# Side-chain swaps in a nanobody against BolA

The target is the cell division protein BolA from Oceanospirillales. The site combines a helical surface, an exposed strand and neighbouring loops.

Target sequence: MSSADIQALLEKEFPGSEITIEEGYHNEIEVVSEAFEGKSAVKRQQMVYKPLTELITGGTVHAVKISALTPAEKN

Starting nanobody: QLQLVESGGGLVQAGGSLRLSCTASGSAAVMGWFRQGPGKEREFVAVIFVTDGNAYYVDSVKGRFTISRDNAKNTLYLQMNSLKSEDTAVYYCAAALDTDLIKWGYWGKGTRVTVSS

A model of the two together, with the target as the first chain:
């Protein structure tokens, strides 16, 4: 599993988004997308987690930290 | 410390059904089922977000498995229908305490499911 695999899945789910992935003790993922407009923080976290379920359940990666923002919130 | 205890595994013929249960000793924000088949890595099966009940599944079980939770009994379920031999595995209940950092830090000891042809 690699950051490239995560990025490809998120780009497919969130076309046109800005995606930042920092590997470490946790995989820290930031997604900036207009798709989050009007969504609660919990709903946004679910929206990001859903496409990743195939990858984050492998034996080596058990933790993700998710930050989901609109473009306006990033700036 | 959160403890998770699975039950309901067994031997079942292909095409059959089983319902797994997992009783939790405390609260969690996210609960899920994982499985480990012979000679394979542990893989994701299903997840439920406790507060709103939204659930997500690995593609191979969609339409056949249903994750659910009884909040009053603090019990997680996995209804498994139309079982196939490739569903043979030890099934683990798992929990995470937060939705913004999903870390599967709590695991049961597992319950064995064997699907015979």
């Amino acid at each position: 599993m690699s950051s490239a695999d995560i990025q490809a899945l998120l780009e497919k789910e969130f076309p046109g988004s800005e995606i930042t992935i920092e590997e470490g003790y946790h995989n820290e993922i930031e997604v900036v997308s207009e798709a989050f407009e009007g969504k609660s923080a919990v709903k946004r976290q679910q929206m990001v987690y859903k496409p990743l379920t195939e990858l984050i359940t492998g034996g080596t990666v058990h933790a993700v930290k998710i930050s989901a923002l609109t473009p306006a919130e990033k700036n | 410390q959160l403890q998770l205890v699975e039950s309901g595994g067994g031997l079942v013929q292909a095409g059959g059904s089983l319902r797994l249960s997992c009783t939790a000793s405390g609260s969690a924000a996210v609960m899920g089922w994982f499985r480990q088949g012979p000679g394979k890595e542990r893989e994701f099966v299903a997840v439920i977000f406790v507060t709103d009940g939204n659930a997500y599944y690995v593609d191979s079980v969609k339409g056949r498995f249903t994750i659910s939770r009884d909040n009053a009994k603090n019990t997680l379920y996995l209804q498994m229908n139309s079982l196939k031999s490739e569903d043979t595995a030890v099934y683990y209940c798992a929990a995470a305490l937060d939705t913004d950092l999903i870390k599967w830090g709590y695991w049961g000891k597992g319950t064995r499911v064997t699907v015979s042809s």

All structures and binding outcomes here are computed, not measured. Residues are numbered sequentially along each chain, without an antibody numbering scheme. Each variant makes one swap in the baseline, the best design so far.

## F49L

Q: Binder Phe49, in the CDR2 loop, packs against target Gln46. Does F49L improve predicted binding?

A: No, it is a regression. Leu49 cannot be placed reliably, but a branched side chain may fit here less well than a flat ring.

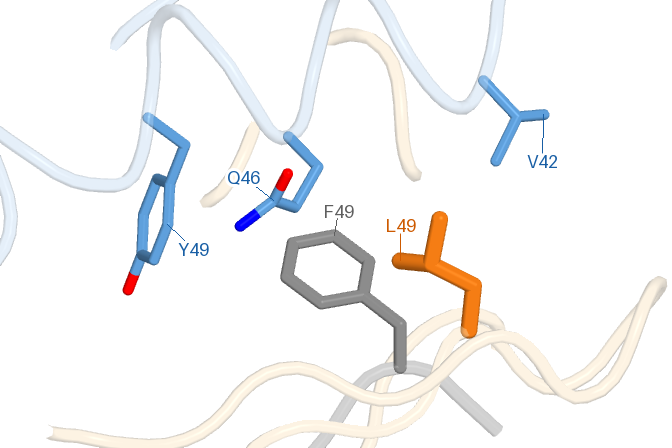
F49L with target Val42, Gln46 and Tyr49; the old side chain is gray, the new one orange and the target residues blue. The close-ups each come from a single predicted structure, whose polar contacts are dashed; a bond that most other predictions lack is treated as absent in the text.

## K103H

Q: Binder Lys103, in the CDR3 loop, rests on target Ala63. How does K103H affect recognition?

A: Predicted recognition looks essentially the same, and the baseline stays. The histidine's placement is uncertain, though the result suggests that lysine's charge is dispensable.

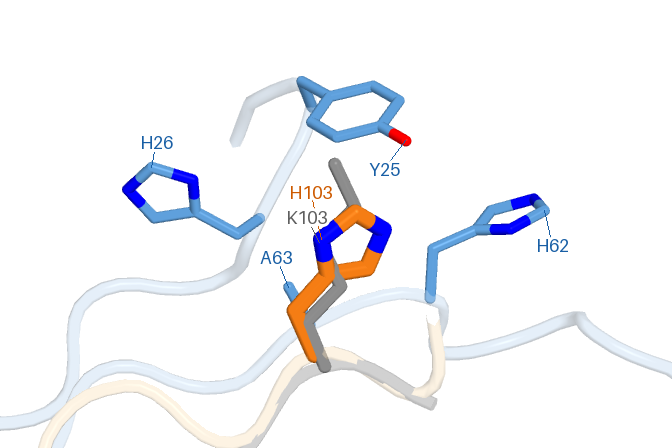
K103H with target Tyr25, His26, His62 and Ala63.

## F49A

Q: F49A removes the binder ring that touches target Gln46. If this were the only difference from the baseline, would binding remain the same?

A: No, it is predicted to decrease. No dependable pose emerges, but a methyl group probably cannot fill the ring's space.

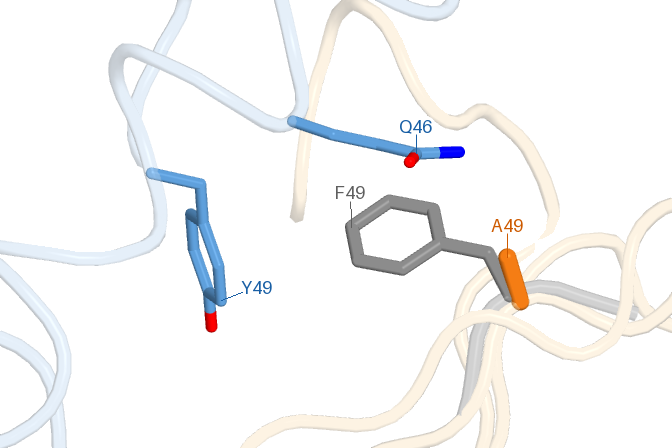
F49A laid onto the earlier design's pose, with target Gln46 and Tyr49.

## T99H

Q: Binder Thr99, in CDR3, hydrogen-bonds to target Gln45. Does T99H represent an improvement?

A: No; predicted binding is neither better nor worse, so Thr99 stays. His99 packs against target Val42 instead, and binder Phe49 gains contact with target Tyr49. The new packing may offset the lost bond.

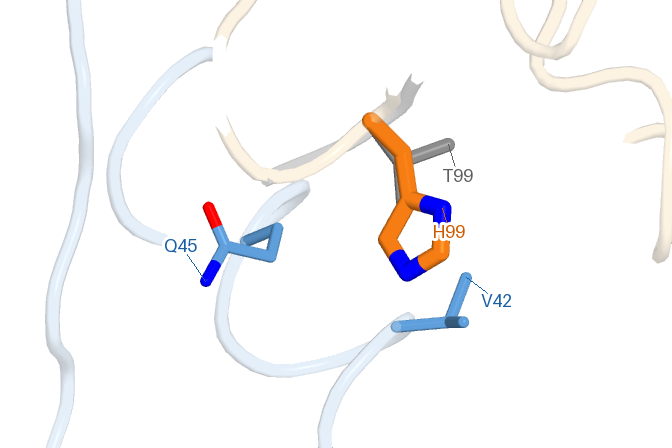
T99H with target Val42 and Gln45.

## I102V

Q: Binder Ile102, in CDR3, lies against target Tyr49 and pairs its backbone with target Val64. What does I102V do to recognition?

A: Modelled recognition is about the same, and Ile102 stays. Valine's contacts are unresolved, but it shares isoleucine's branching next to the backbone, which suits an extended strand.

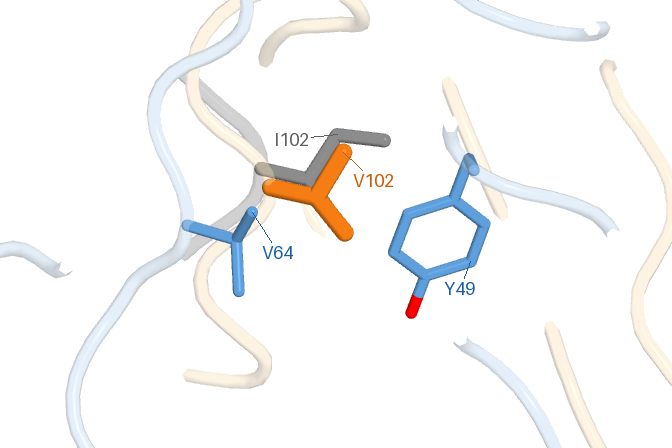
I102V with target Tyr49 and Val64.

## K103T

Q: If K103T alone replaced the binder lysine touching target Ala63, would binding remain the same?

A: Yes, it is expected to, so the swap is not kept. Thr103 still touches Ala63, while binder Phe49 and Asp100 gain packing against target Tyr49 and Gln45, respectively. A short, neutral side chain seems sufficient here.

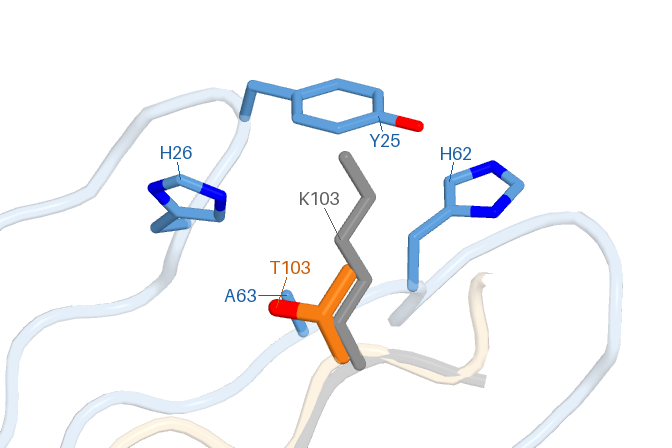
K103T with target Tyr25, His26, His62 and Ala63.

## I102L

Q: I102L moves a branch in the binder residue that meets target Tyr49 and Val64. Does this variant improve binding?

A: No, the prediction is a regression. Leu102 has no trustworthy placement. Since valine is tolerated, branch position may matter more than size.

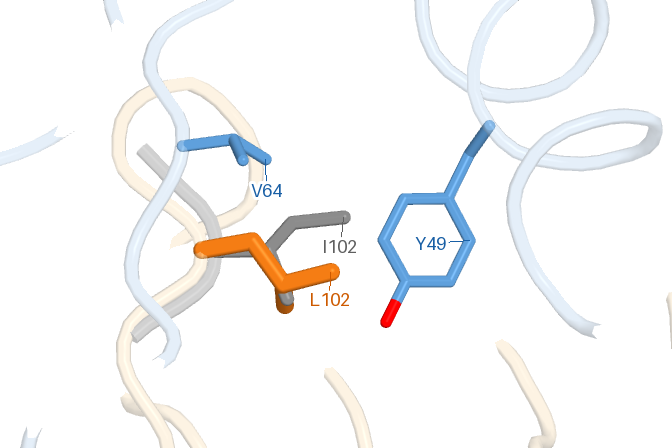
I102L with target Tyr49 and Val64.

## T99Q

Q: T99Q lengthens the binder side chain at the position bonded to target Gln45. What is the effect on recognition?

A: Computed recognition is essentially unchanged, and the baseline holds. Like histidine, Gln99 trades the bond for packing against target Val42, apparently an even exchange.

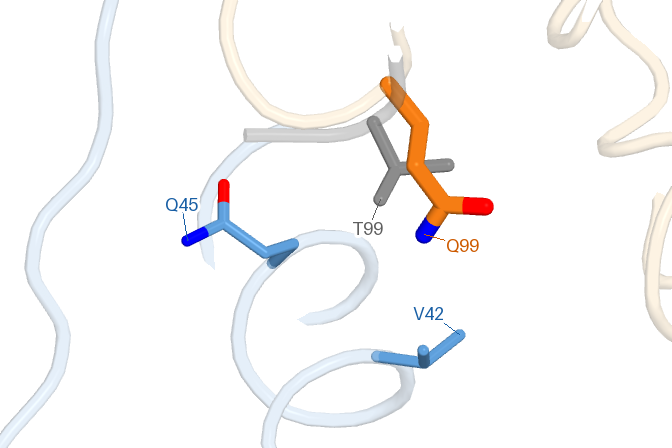
T99Q with target Val42 and Gln45.

## T99S

Q: T99S removes a methyl group from the binder threonine bonded to target Gln45. With only that difference, would binding remain the same?

A: Yes, in the prediction it does, and Thr99 is retained. Ser99 only grazes Gln45, suggesting that the hydrogen bond contributes little.

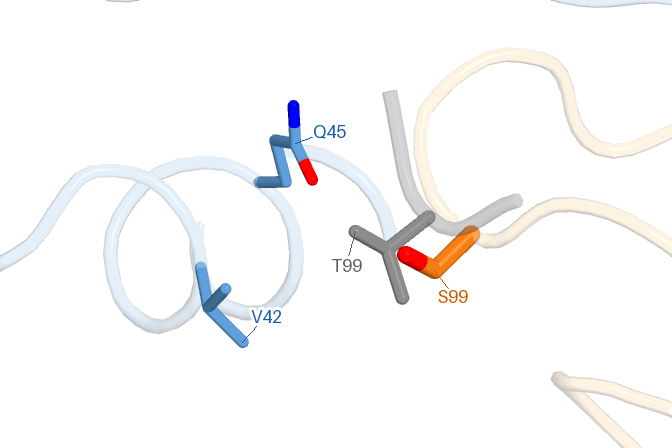
T99S with target Val42 and Gln45.

## N54T

Q: Binder Asn54, in CDR2, hydrogen-bonds to target Gln46. Is N54T an improvement?

A: Yes, predicted binding improves, and this variant becomes the baseline. Thr54 keeps the bond and also packs against Gln46. Binder Phe49 gains contact with target Tyr49, and binder Tyr56 moves its hydrogen bond to the backbone of Gln46. The compact threonine may let the loop sit more snugly on the helix.

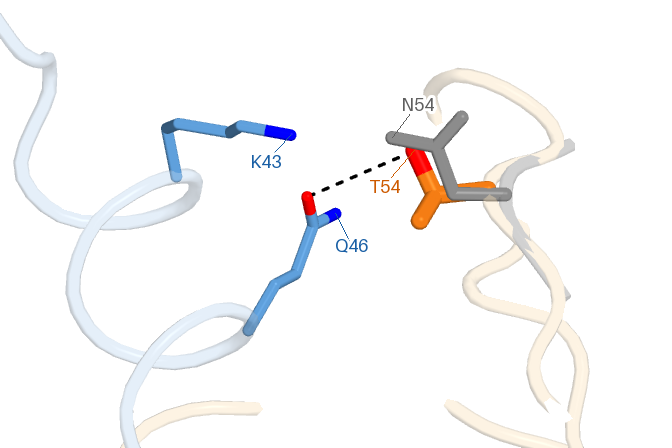
N54T with target Lys43 and Gln46.

## F49H

Q: Binder Phe49 now touches target Gln46 and Tyr49. How does recognition respond to F49H?

A: Predicted recognition suffers greatly, so Phe49 stays. His49 cannot be positioned with confidence. Its ring is smaller and more polar, and together with leucine and alanine it suggests a need for a large, nonpolar aromatic group.

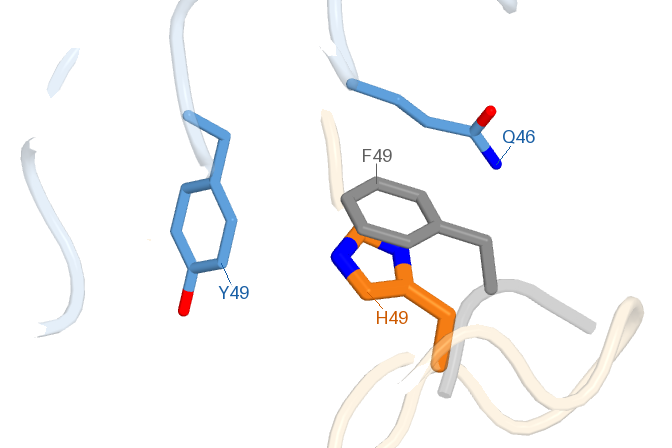
F49H with target Gln46 and Tyr49.

## D100Y

Q: Binder Asp100, in CDR3, forms a backbone-to-backbone hydrogen bond with target Ile66. If D100Y were the only difference, would binding remain the same?

A: No, it is predicted to increase, and D100Y joins N54T in the baseline. Tyr100 keeps the backbone bond and adds packing against target Lys65. The ring probably offers lysine's long hydrocarbon stem a surface that aspartate lacks.

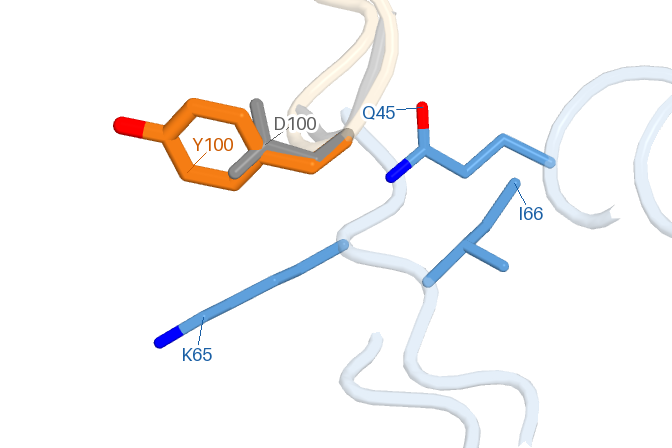
D100Y with target Gln45, Lys65 and Ile66.

## L101V

Q: Binder Leu101, in CDR3, contacts target His26 and Lys65. Does L101V improve binding?

A: No, it is a large predicted regression, and Leu101 stays. Val101 touches Lys65 but loses His26, probably because it is too short to span the target's strand and loop.

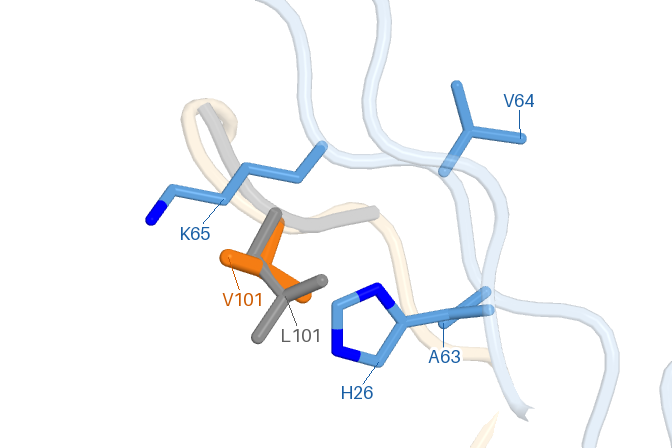
L101V with target His26, Ala63, Val64 and Lys65.

## Y100V

Q: Binder Tyr100 lies against target Lys65 and pairs with the backbone of target Ile66. What does Y100V mean for recognition?

A: Modelled recognition suffers, so tyrosine is kept. Like aspartate, Val100 makes only the backbone bond, which supports the idea that the ring's packing is useful.

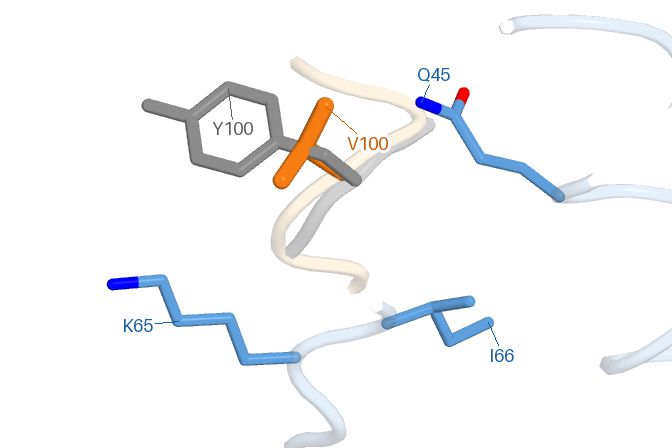
Y100V with target Gln45, Lys65 and Ile66.

## T54H

Q: Binder Thr54 both touches and hydrogen-bonds to target Gln46. Would binding remain the same with T54H alone?

A: No, it is predicted to fall sharply, and Thr54 stays. His54 keeps the packing but loses the bond. Asparagine and threonine both make that bond, so the bulkier ring may be unable to adopt a suitable geometry.

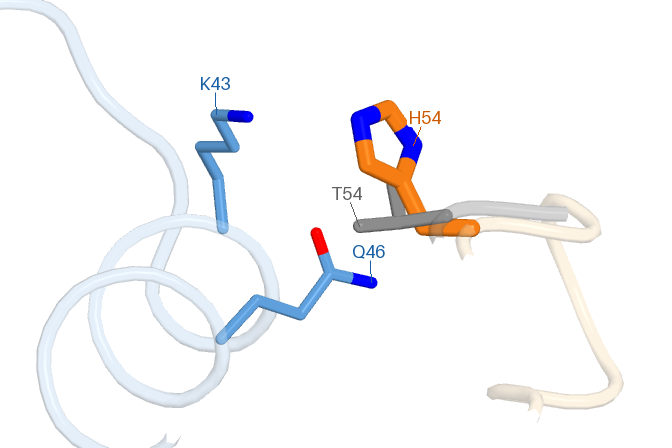
T54H with target Lys43 and Gln46.

## D98R

Q: Binder Asp98, in CDR3, has no persistent contact with the target. Does reversing its charge with D98R improve binding?

A: Yes, it is a large predicted improvement, and the swap is carried forward. Arg98 makes no lasting target contact either.

Elsewhere, binder Arg42 hydrogen-bonds to the backbone of target Thr57 and gives up its backbone bond with target Gly58. Binder Phe44 and Val47 gain packing against target Glu54 and Tyr49, respectively. Binder Phe34 loses contact with target Ile56, and binder Trp104 loses its hydrogen bond to target Tyr49.

These contacts do not clearly explain the gain. The swap might alter the loop's shape or better complement the target's overall negative charge.

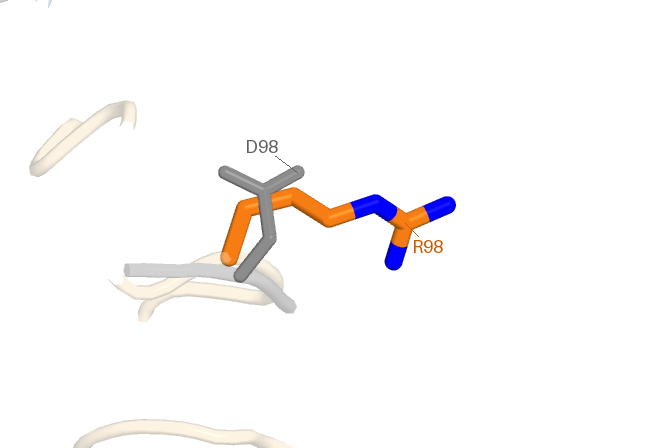
D98R, with no target residue close enough to be drawn.

## The design with N54T, D98R and D100Y

The best design overall carries these three swaps. It is predicted to bind far better than the starting nanobody, and its interface is modelled with confidence.

Final sequence: QLQLVESGGGLVQAGGSLRLSCTASGSAAVMGWFRQGPGKEREFVAVIFVTDGTAYYVDSVKGRFTISRDNAKNTLYLQMNSLKSEDTAVYYCAAALRTYLIKWGYWGKGTRVTVSS

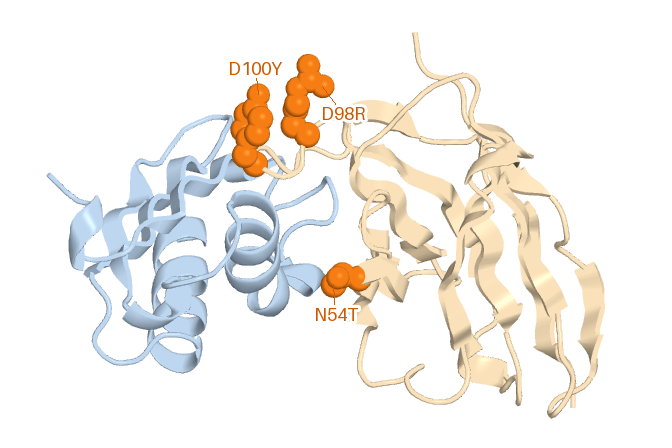
The whole final complex, with the target pale blue, the binder pale orange and the side chains from N54T, D98R and D100Y as orange spheres.

## What this target wants from a binder

Along the target's strand, the predictions favor a CDR3 whose positions 100 and 102 pair backbones with target Ile66 and Val64. Binder position 100 does better with tyrosine than with aspartate or valine; its ring meets target Lys65 when introduced and target Gln45 in the final design. Position 101 appears to need leucine's reach to target His26. Position 102 suits isoleucine or valine, both branched next to the backbone.

On the helical surface, the predictions favor binder Phe49 against target Gln46 and Tyr49, with a compact threonine at binder position 54. Thr54 retains only its packing against Gln46 in the final design, so fit may matter more than its hydrogen bond. Binder Phe44 and Tyr56 also cover this surface, though no variant tests them.

Arginine is strongly favored over aspartate at binder position 98, apparently through an indirect effect, while positions 99 and 103 tolerate every swap tried. The predictions argue against histidine at binder positions 49 or 54, leucine or alanine at 49, valine at 100 or 101, and leucine at 102.